# Reading an antibody interface on a phage tail chaperone

Our target was phage tail assembly chaperone G, from Bacillales, possibly just one domain of it. The site was a largely greasy patch between helices, with an acidic loop at one edge and an extended stretch of chain at the other. The binder was an antibody Fv.

The target sequence: MENSIKITLRIKGENKTFINDFVSARVFKNALSLNKHFSEGRDLGDVTTFEKMVEFICMAFDHKFTVEDVWDGLSAAQIQTEPVRIFNEALSLGGLAVKTPPEEGGNEPGE

The starting design: VH: QVQLQESGPGLVKPSETLSLTCTVSGSILNWFNWHWVRQPPGKGLEGLGVITNDGNAYYNSALMSRVTISKDNSKSQVSLKMSSLTAADTAVYYCARSFVLGQLGVWGQGTTVTVSS VL: DIQMTQSPSSLSASLGDRVTISCSASQGINKLLNWYQQKPDGTVKLLIYYASTLQSGVPSRFSGSGSGTDYTLTISSLQPEDIATYYCQQGQMLPATFGGGTKLEIK

Predicted structure:
């Protein structure tokens, strides 16, 4: 997680995990471009919005799978969460991460 | 395009609970972070808090005991509740959207709330 | 919460003037600093994000700079439509926090 991104897709009935342990500057650049797009409110909130993020996922994993593999390999529930998770991780690896305050009352062991 | 519309009561009494709703059109709620920001008359913008895409909420530390932000995906709504109102809570209340970096790129028009006995 | 200090609180300038507004954060915010324009009717819009990147449709007379804790917004040649109140906001740590605002008036 800290130095890589990964995604699990169901391919031919089996779960297959893909890992990218070298997230390129090109991936980071594309993440910034999408951030600008969504910041401006130009997204349509329809299938084209999902298509943009699916294309990003494929590029973020160096095209080790196709856009069709993503559409077929993520469940209807996963498409609601996985694109943004991967997007956030790619930005964070490039040093752009929004921080949250320490969690109150939720102590880790040895705090 | 993405549109945000705040709604709720214009007048509420001290000690009561304020409930506001931001109705969102043209956006996927679980991909974005949703902010509430207020502005008392003649004063500046004050962030109240945010509910992030994953459902966690983070509040202004001065107000966190009185503020709750939630969302309802089926209604495409983000809600603000604020308890123990006083006259100091009189303000225009805005909702706004950010993506994964913290700029608020889309804003609602705001709704005026007056707290008066 | 990260405190944002904005100065001046108000400013009066002539058309064509160069205007500079300052914003300071209580800790480093890694250029995650945004600027907003609020028109007199209450409409708020994003002008600049990530310290220096202009939002689409924002005139090039607006620019932003800074790093660490100190940031500035500059209007190179003031126009009549720039009558507004300007706010900085940090995006480094949730929740968002704003500067106190700078009310800009034209003489």
């Amino acid at each position: 997680m800290e130095n890589s991104i990964k995604i699990t897709l169901r391919i031919k009935g089996e779960n297959k995990t893909f890992i990218n342990d070298f997230v390129s500057a090109r991936v980071f650049k594309n993440a910034l471009s999408l951030n600008k797009h969504f910041s401006e409110g130009r997204d349509l909130g329809d299938v084209t919005t999902f298509e943009k993020m699916v294309e990003f996922i494929c590029m973020a994993f160096d095209h080790k799978f196709t856009v069709e593999d993503v559409w077929d390999g993520l469940s209807a529930a996963q498409i609601q969460t996985e694109p943004v998770r991967i997007f956030n991780e790619a930005l964070s690896l490039g040093g752009l991460a929004v921080k949250t305050p320490p969690e109150e009352g939720g102590n880790e062991p040895g705090e | 395009q993405v549109q945000l519309q705040e709604s709720g009561p214009g007048l509420v009494k001290p000690s009561e609970t304020l409930s506001l709703t931001c109705t969102v059109s043209g956006s996927i709620l679980n991909w974005f972070n949703w902010h509430w920001v207020r502005q008392p008359p003649g004063k500046g913008l004050e962030g109240l808090g945010v509910i992030t895409n994953d459902g966690n909420a983070y509040y202004n530390s001065a107000l966190m005991s009185r503020v709750t932000i939630s969302k309802d995906n089926s209604k495409s709504q983000v809600s603000l509740k604020m308890s123990s109102l006083t006259a100091a809570d009189t303000a225009v209340y805005y909702c706004a959207r950010s993506f994964v970096l913290g700029q608020l790129g889309v804003w609602g028009q705001g709704t005026t709330v007056t707290v008066s006995s | 919460d990260i405190q944002m200090t904005q100065s001046p609180s108000s400013l009066s300038a002539s058309l064509g003037d160069r205007v500079t507004i300052s914003c300071s954060a209580s800790q480093g915010i890694n250029k995650l600093l945004n600027w907003y324009q609020q028109k007199p009717d209450g409409t708020v819009k994003l002008l600049i994000y990530y310290a220096s990147t202009l939002q689409s449709g924002v005139p090039s007379r607006f620019s932003g700079s800074g790093s660490g804790t100190d940031y500035t917004l500059t209007i190179s040649s003031l126009q009549p439509e720039d009558i507004a109140t300007y706010y900085c906001q940090q995006g480094q740590m949730l929740p968002a926090t704003f500067g106190g605002g700078t009310k800009l008036e034209i003489k």

Every structure and outcome here was computed by a prediction model, and nothing was measured at the bench. Numbering runs sequentially along each chain, not by an antibody scheme. Binder residues are marked heavy or light, and unmarked ones are the target's. Each variant was built on the best design so far, which I'll call the template.

## 1. Heavy 27 and 31, light 94

We began with histidine in place of heavy Ser27, tyrosine in place of heavy Trp31, and phenylalanine in place of light Leu94. The serine had skimmed Asp43 and Gly45, and the leucine had rested on Val98. The tryptophan had filled the patch around Phe38, Phe50 and Met53, hydrogen-bonding to the Gln80 backbone.

With these swaps in place, predicted binding was stronger than for the starting design, and this became the template. The histidine hydrogen-bonded to Asp46, and the phenylalanine kept the leucine's contacts. The tyrosine covered much the same patch but bonded to the Ile79 backbone. A ring with a polar tip plausibly suits that spot, though no swap could be credited alone.

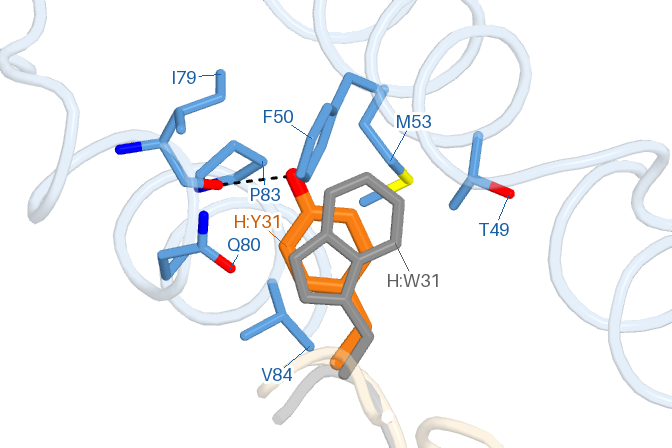
Tyrosine in place of heavy Trp31 near Phe50, Met53 and Ile79, with the old side chain gray, the new one orange and target residues blue. Each close-up shows one of several predicted models, with close polar atoms joined by dashes; the description keeps to bonds found in a majority of the models.

## 2. Heavy 29 and 57, light 50

Next came tyrosine in place of heavy Leu29, isoleucine in place of heavy Ala57, and serine in place of light Tyr50. The leucine had touched Asp46, Thr49 and Phe50, the alanine had grazed Asn107, and the tyrosine had leaned on Leu96.

With these swaps, the binder was predicted to hold the target about as firmly, so the template stayed. Hydrogen bonds formed to Thr49 and the Asn107 backbone, while the edited positions let go of Phe50 and Leu96. Gains and losses may have cancelled.

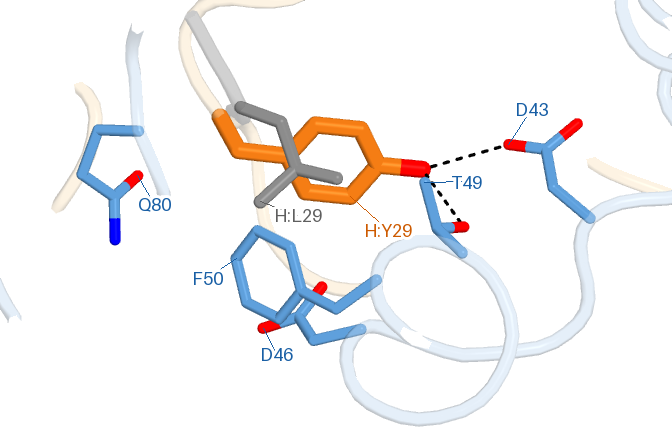
Tyrosine in place of heavy Leu29, with Asp46, Thr49 and Phe50.

## 3. Light 56

This variant had valine in place of light Ser56, which had hydrogen-bonded to Glu40 through both backbone and side chain.

Predicted binding under this swap was preserved, and the template stood. Valine simply rested against Glu40, suggesting those bonds were dispensable.

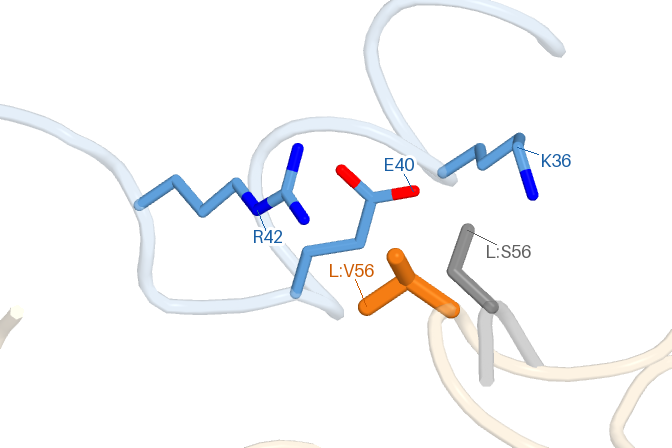
Valine in place of light Ser56, with Lys36, Glu40 and Arg42.

## 4. Heavy 31 and 99

Here we had histidine in place of heavy Tyr31 and leucine in place of heavy Phe99. The tyrosine had covered Phe50, Pro83 and Val84, the phenylalanine had met Asn35, Phe38 and Phe87, and both had touched Met53.

With the pair in place, predicted binding was much weaker than for the template. No reliable docked arrangement emerged. Shrinking both rings may have left the hydrophobic patch underfilled.

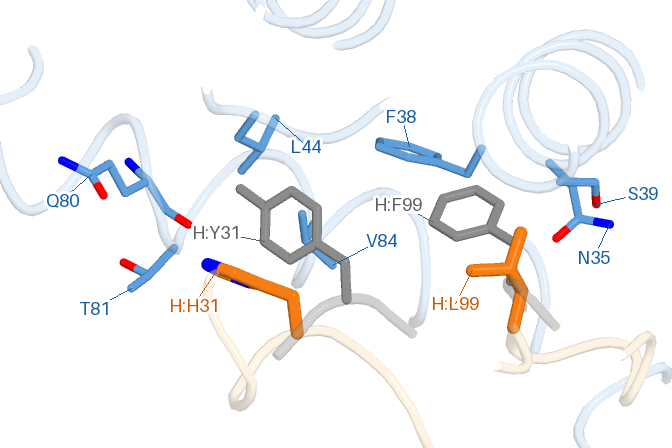
Histidine in place of heavy Tyr31 and leucine in place of heavy Phe99, with Asn35, Phe38 and Val84.

## 5. Heavy 31 and 105

Then came phenylalanine in place of heavy Tyr31, the Ile79 partner, and tyrosine in place of heavy Gly105, which had only brushed Ser39.

With both, the modelled binder held the target about as firmly, and the template was unchanged. Phenylalanine lost the Ile79 bond but kept most of the packing, while the new tyrosine reached Ser39 and Glu40. The ring at heavy 31 may matter more than its hydroxyl.

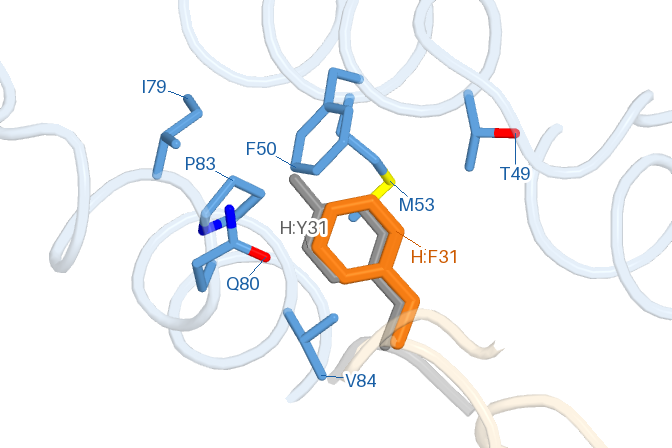
Phenylalanine in place of heavy Tyr31, with Phe50, Met53 and Ile79.

## 6. Heavy 58 and 105

This variant carried asparagine in place of heavy Tyr58, which had lain against Thr100 and Pro101, and aspartate in place of heavy Gly105, beside Ser39.

Predicted binding under these swaps was severely impaired, and they were dropped. The model found no convincing placement. Losing a ring against proline, or bringing an acid near Glu40, could each have hurt.

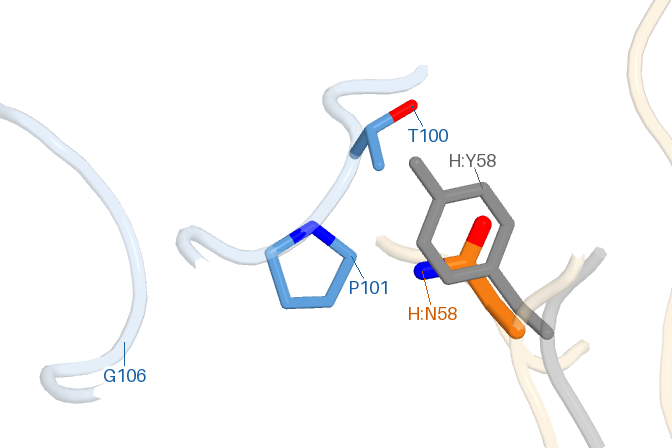
Asparagine in place of heavy Tyr58, with Thr100 and Pro101.

## 7. Heavy 31 and 100

Phenylalanine in place of heavy Tyr31, on the greasy patch, returned alongside tryptophan in place of heavy Val100. The valine had nestled against Phe87, Asn88 and Leu91.

With these in place, computed binding was weaker than for the template. Tryptophan gained Leu96 and a backbone bond to Asn35 but left Asn88. Since the phenylalanine had been tolerated in variant 5, the tryptophan's bulk was the likelier problem.

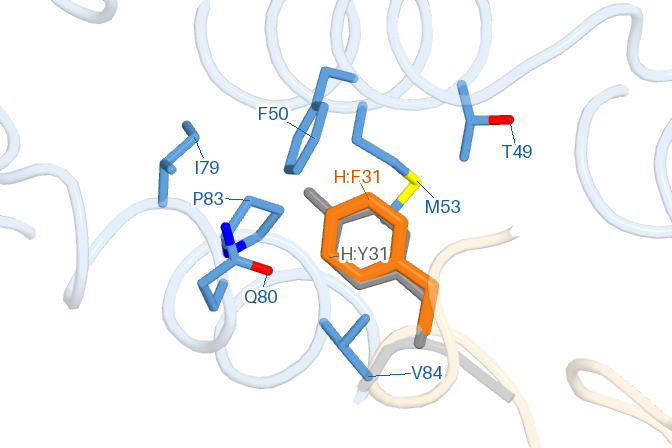
Phenylalanine in place of heavy Tyr31, with Phe50, Gln80 and Val84.

## 8. Heavy 29 and 97

Next were glutamine in place of heavy Leu29, by Thr49 and Phe50, and lysine in place of heavy Arg97. The arginine had formed a salt bridge with Asp43 and a hydrogen bond to the Phe38 backbone.

With these swaps, the binder was expected to hold the target far less firmly, and both were discarded. The docking was too uncertain to read. Lysine keeps the charge but lacks arginine's forked head, so it might not serve both partners, although the glutamine could also have contributed.

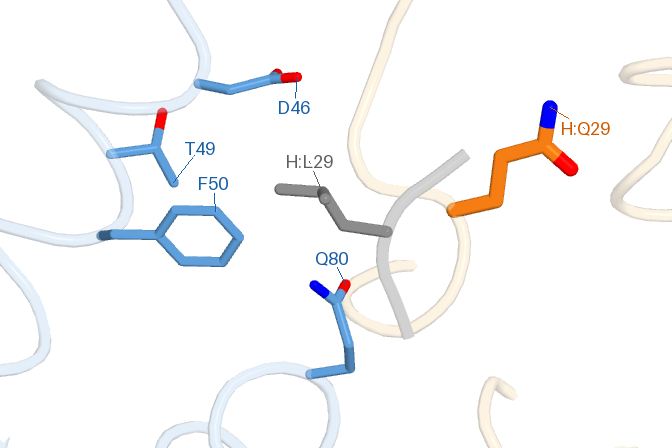
Glutamine in place of heavy Leu29, with Asp46, Thr49 and Phe50.

## 9. Heavy 59

Here the only swap was tryptophan in place of heavy Tyr59, which had touched Asn107.

Predicted binding under it was essentially preserved, and the template remained. Tryptophan made no lasting contact, so the target's tail there probably contributed little.

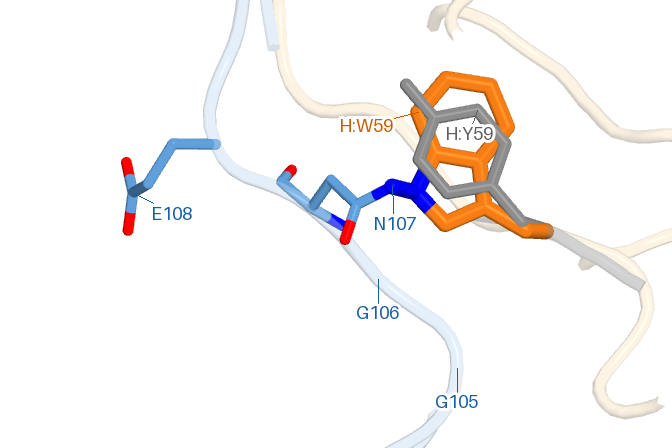
Tryptophan in place of heavy Tyr59, with Gly106, Asn107 and Glu108.

## 10. Heavy 32

This variant put histidine in place of heavy Phe32, which had sat against Phe38.

With histidine in place, predicted binding was far weaker than for the template. It scarcely reached Phe38, and heavy Phe99 lost Met53, while light Asn30 lost its bond to the Gly95 backbone. Those modest changes did not readily explain so large a drop.

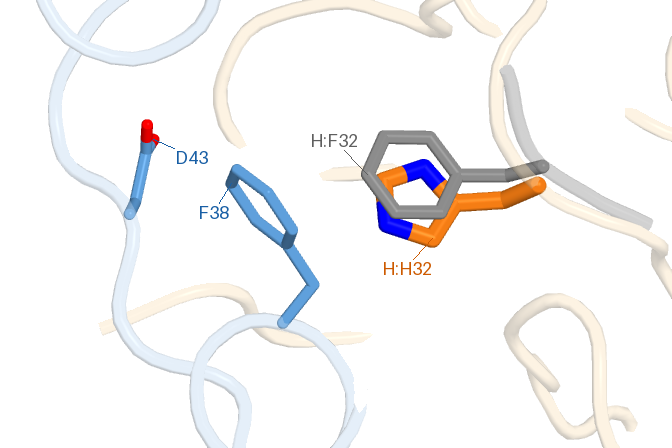
Histidine in place of heavy Phe32, with Phe38 and Asp43.

## 11. Light 55 and 93

Now we had lysine in place of light Gln55, which had touched Glu40, and isoleucine in place of light Met93, which had touched Lys99.

With the pair, the binder was predicted to hold the target more firmly, giving a new template. Isoleucine added Pro101, lysine stayed against Glu40, and light Tyr49 gained a hydrogen bond to that glutamate. Better packing or complementary charge may have helped, though no salt bridge appeared.

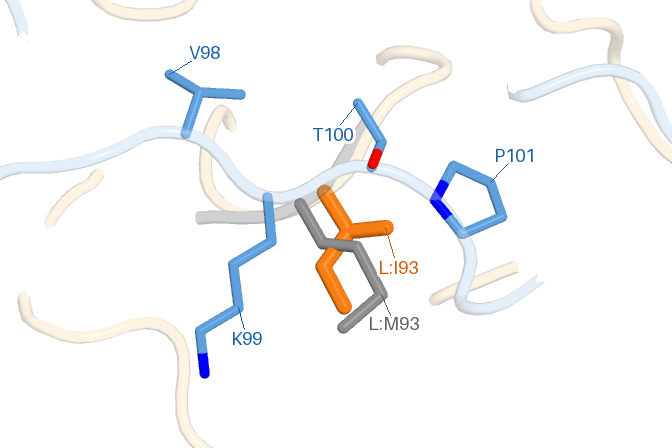
Isoleucine in place of light Met93, with Lys99 and Pro101.

## 12. Heavy 99 and 105

Then came tryptophan in place of heavy Phe99, amid Phe38, Met53 and Phe87, and leucine in place of heavy Gly105, which had skirted Ser39 and Glu40.

Modelled binding under these swaps was badly impaired, so we kept the template. Both side chains made contacts, including a tryptophan hydrogen bond to Asn35. But heavy Tyr31 lost Met53, and heavy Phe32 and heavy Arg97 lost Phe38, as if the added bulk had displaced its neighbours.

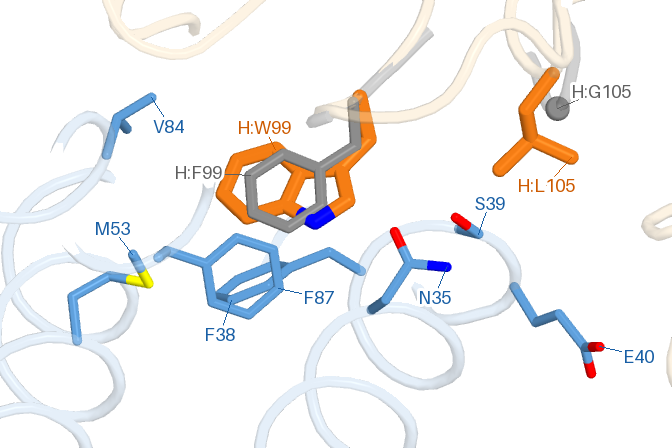
Tryptophan in place of heavy Phe99 and leucine in place of heavy Gly105, with Asn35, Phe38, Ser39 and Glu40.

## 13. Heavy 97 and light 93

This variant combined asparagine in place of heavy Arg97, the partner of Asp43 and Phe38, with lysine in place of light Ile93, which had lain along Lys99 and Pro101.

With these in place, predicted binding was much weaker than for the template. Both positions lost their partners and the binder shifted. Asparagine is short and uncharged, and the lysine may have been repelled by Lys99.

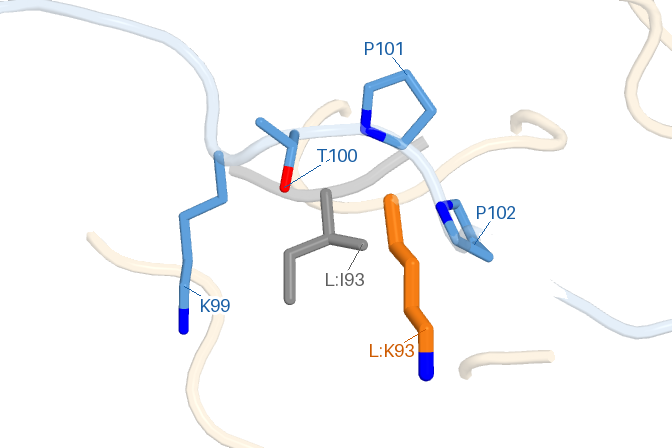
Lysine in place of light Ile93, with Lys99, Thr100 and Pro101.

## 14. Heavy 27

Here serine in place of heavy His27 restored the starting residue. The histidine had hydrogen-bonded to Asp46.

With serine, the binder was predicted to hold the target more firmly, and this became the template. Serine only grazed Asp43 and Asp46, while heavy Val2 settled against Asp43. A small residue may let this edge seat better, and the first variant's gain probably came from its other swaps.

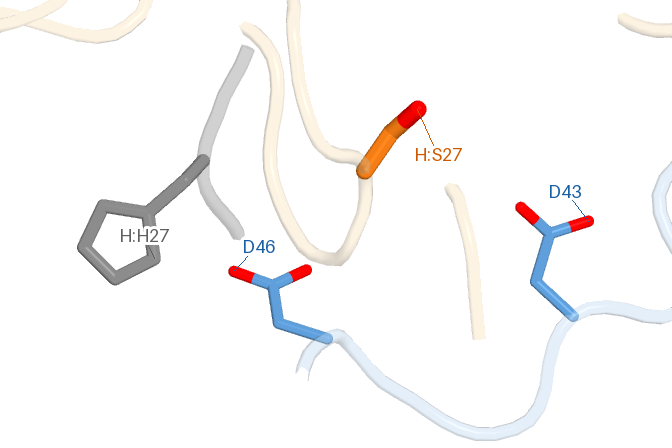
Serine in place of heavy His27, with Asp43 and Asp46 and the old binder laid onto the new pose.

## 15. Heavy 32 and 102

Next came asparagine in place of heavy Phe32, against Phe38, and asparagine in place of heavy Gly102, which had just reached Val98.

Predicted binding under these swaps was improved, and both were carried forward. Heavy Asn32 made no stable contact, heavy Asn102 met Val98, and heavy Gln103 gained a bond to Asn35. So a ring at heavy 32 was not essential here, although the contacts left unclear why this pair fared so differently from the histidine.

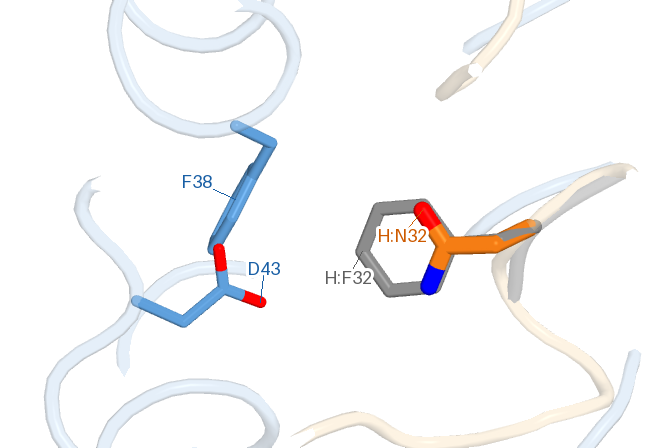
Asparagine in place of heavy Phe32, with Phe38 and Asp43.

## 16. Heavy 27 and 106

This variant had arginine in place of heavy Ser27 and isoleucine in place of heavy Val106. The old residues had only brushed the target, the serine at Asp43 and Asp46, the valine at Gly41.

With both in place, computed binding was far weaker than for the template. Arginine made a salt bridge with Asp46 and isoleucine met Gly41, but heavy Val2 lost Asp43 and heavy Ile28 lost Thr49. Extra bulk may have unseated this edge.

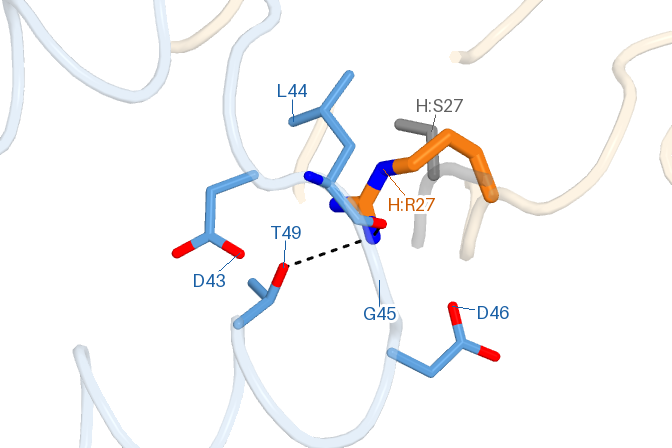
Arginine in place of heavy Ser27, with Asp43, Asp46 and Thr49.

## 17. Heavy 27 and 30

Histidine in place of heavy Ser27, near Asp46, came back with serine in place of heavy Asn30, which had skimmed Gln80 and Val84.

With these swaps, the modelled binder held the target less firmly, and the template stayed. Hydrogen bonds formed to Asp46 and Gln80, yet heavy Val2 lost Asp43 and heavy Ile28 left Thr49 and Phe50. Polar bonds seemed not to repay the lost packing.

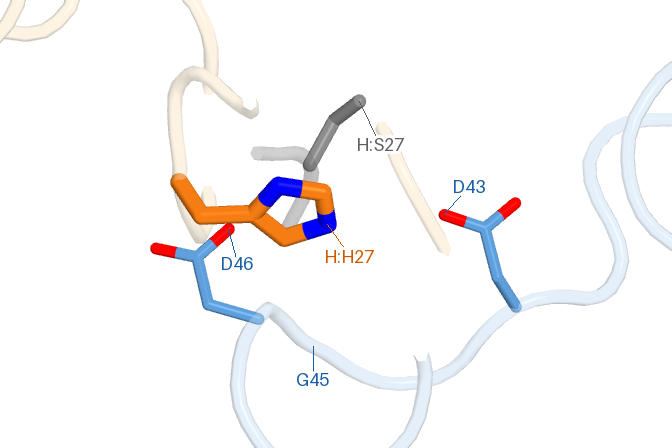
Histidine in place of heavy Ser27, with Gly45 and Asp46 and the old binder laid onto the new pose.

## 18. Heavy 105, light 32 and 56

Here we had tyrosine in place of heavy Gly105, serine in place of light Leu32, and glycine in place of light Ser56. The old glycine had grazed Ser39 and Glu40, the leucine had grazed Ala97, and the serine had bonded to Glu40.

Predicted binding under these swaps was sharply impaired, and none was kept. Tyrosine lay against Ser39 and Glu40, neither light position held a contact, and heavy Arg97 lost its salt bridge. That loss may have mattered, but this tyrosine had been tolerated on an earlier template, so no single cause stood out.

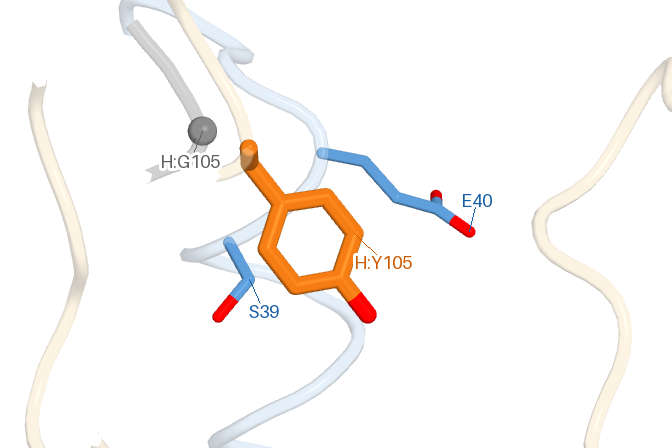
Tyrosine in place of heavy Gly105, with Ser39 and Glu40.

## What this target wants

The best design was variant 15, with a confidently modelled interface and predicted binding far stronger than at the start. It differed from the start by heavy Tyr31, Asn32 and Asn102, and light Lys55, Ile93 and Phe94.

Its sequence: VH: QVQLQESGPGLVKPSETLSLTCTVSGSILNYNNWHWVRQPPGKGLEGLGVITNDGNAYYNSALMSRVTISKDNSKSQVSLKMSSLTAADTAVYYCARSFVLNQLGVWGQGTTVTVSS VL: DIQMTQSPSSLSASLGDRVTISCSASQGINKLLNWYQQKPDGTVKLLIYYASTLKSGVPSRFSGSGSGTDYTLTISSLQPEDIATYYCQQGQIFPATFGGGTKLEIK

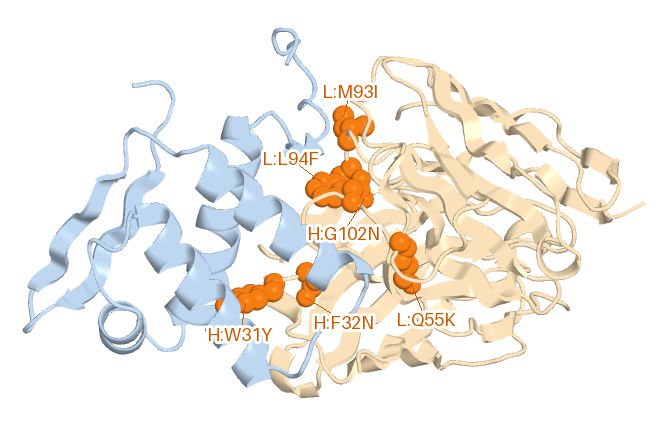
The final complex, with the target pale blue, the binder pale orange and side chains that differ from the start as orange spheres.

The predictions favored six-membered aromatic rings on the helical patch, with tyrosine at heavy 31 over Phe50 and Met53, and phenylalanine at heavy 99 against Phe38 and Phe87. Around these they favored keeping heavy Ile28 and heavy Val100 for packing, and heavy Arg97 to join Asp43 and the Phe38 backbone. Along Val98 to Pro101, the favored design offered hydrophobic side chains at heavy 58, light 93 and light 94, plus backbone hydrogen bonds to Lys99. Near Glu40 it offered a lysine and hydrogen-bond donors.

The predictions leaned against tryptophan at heavy 99 or 100, an acid near Glu40, and lysine facing Lys99, though each was tested alongside another swap. Single swaps gave firmer evidence, against histidine at heavy 32 and for a small serine at heavy 27. Overall, they favored preserving the central fit over adding polar bonds at the rim.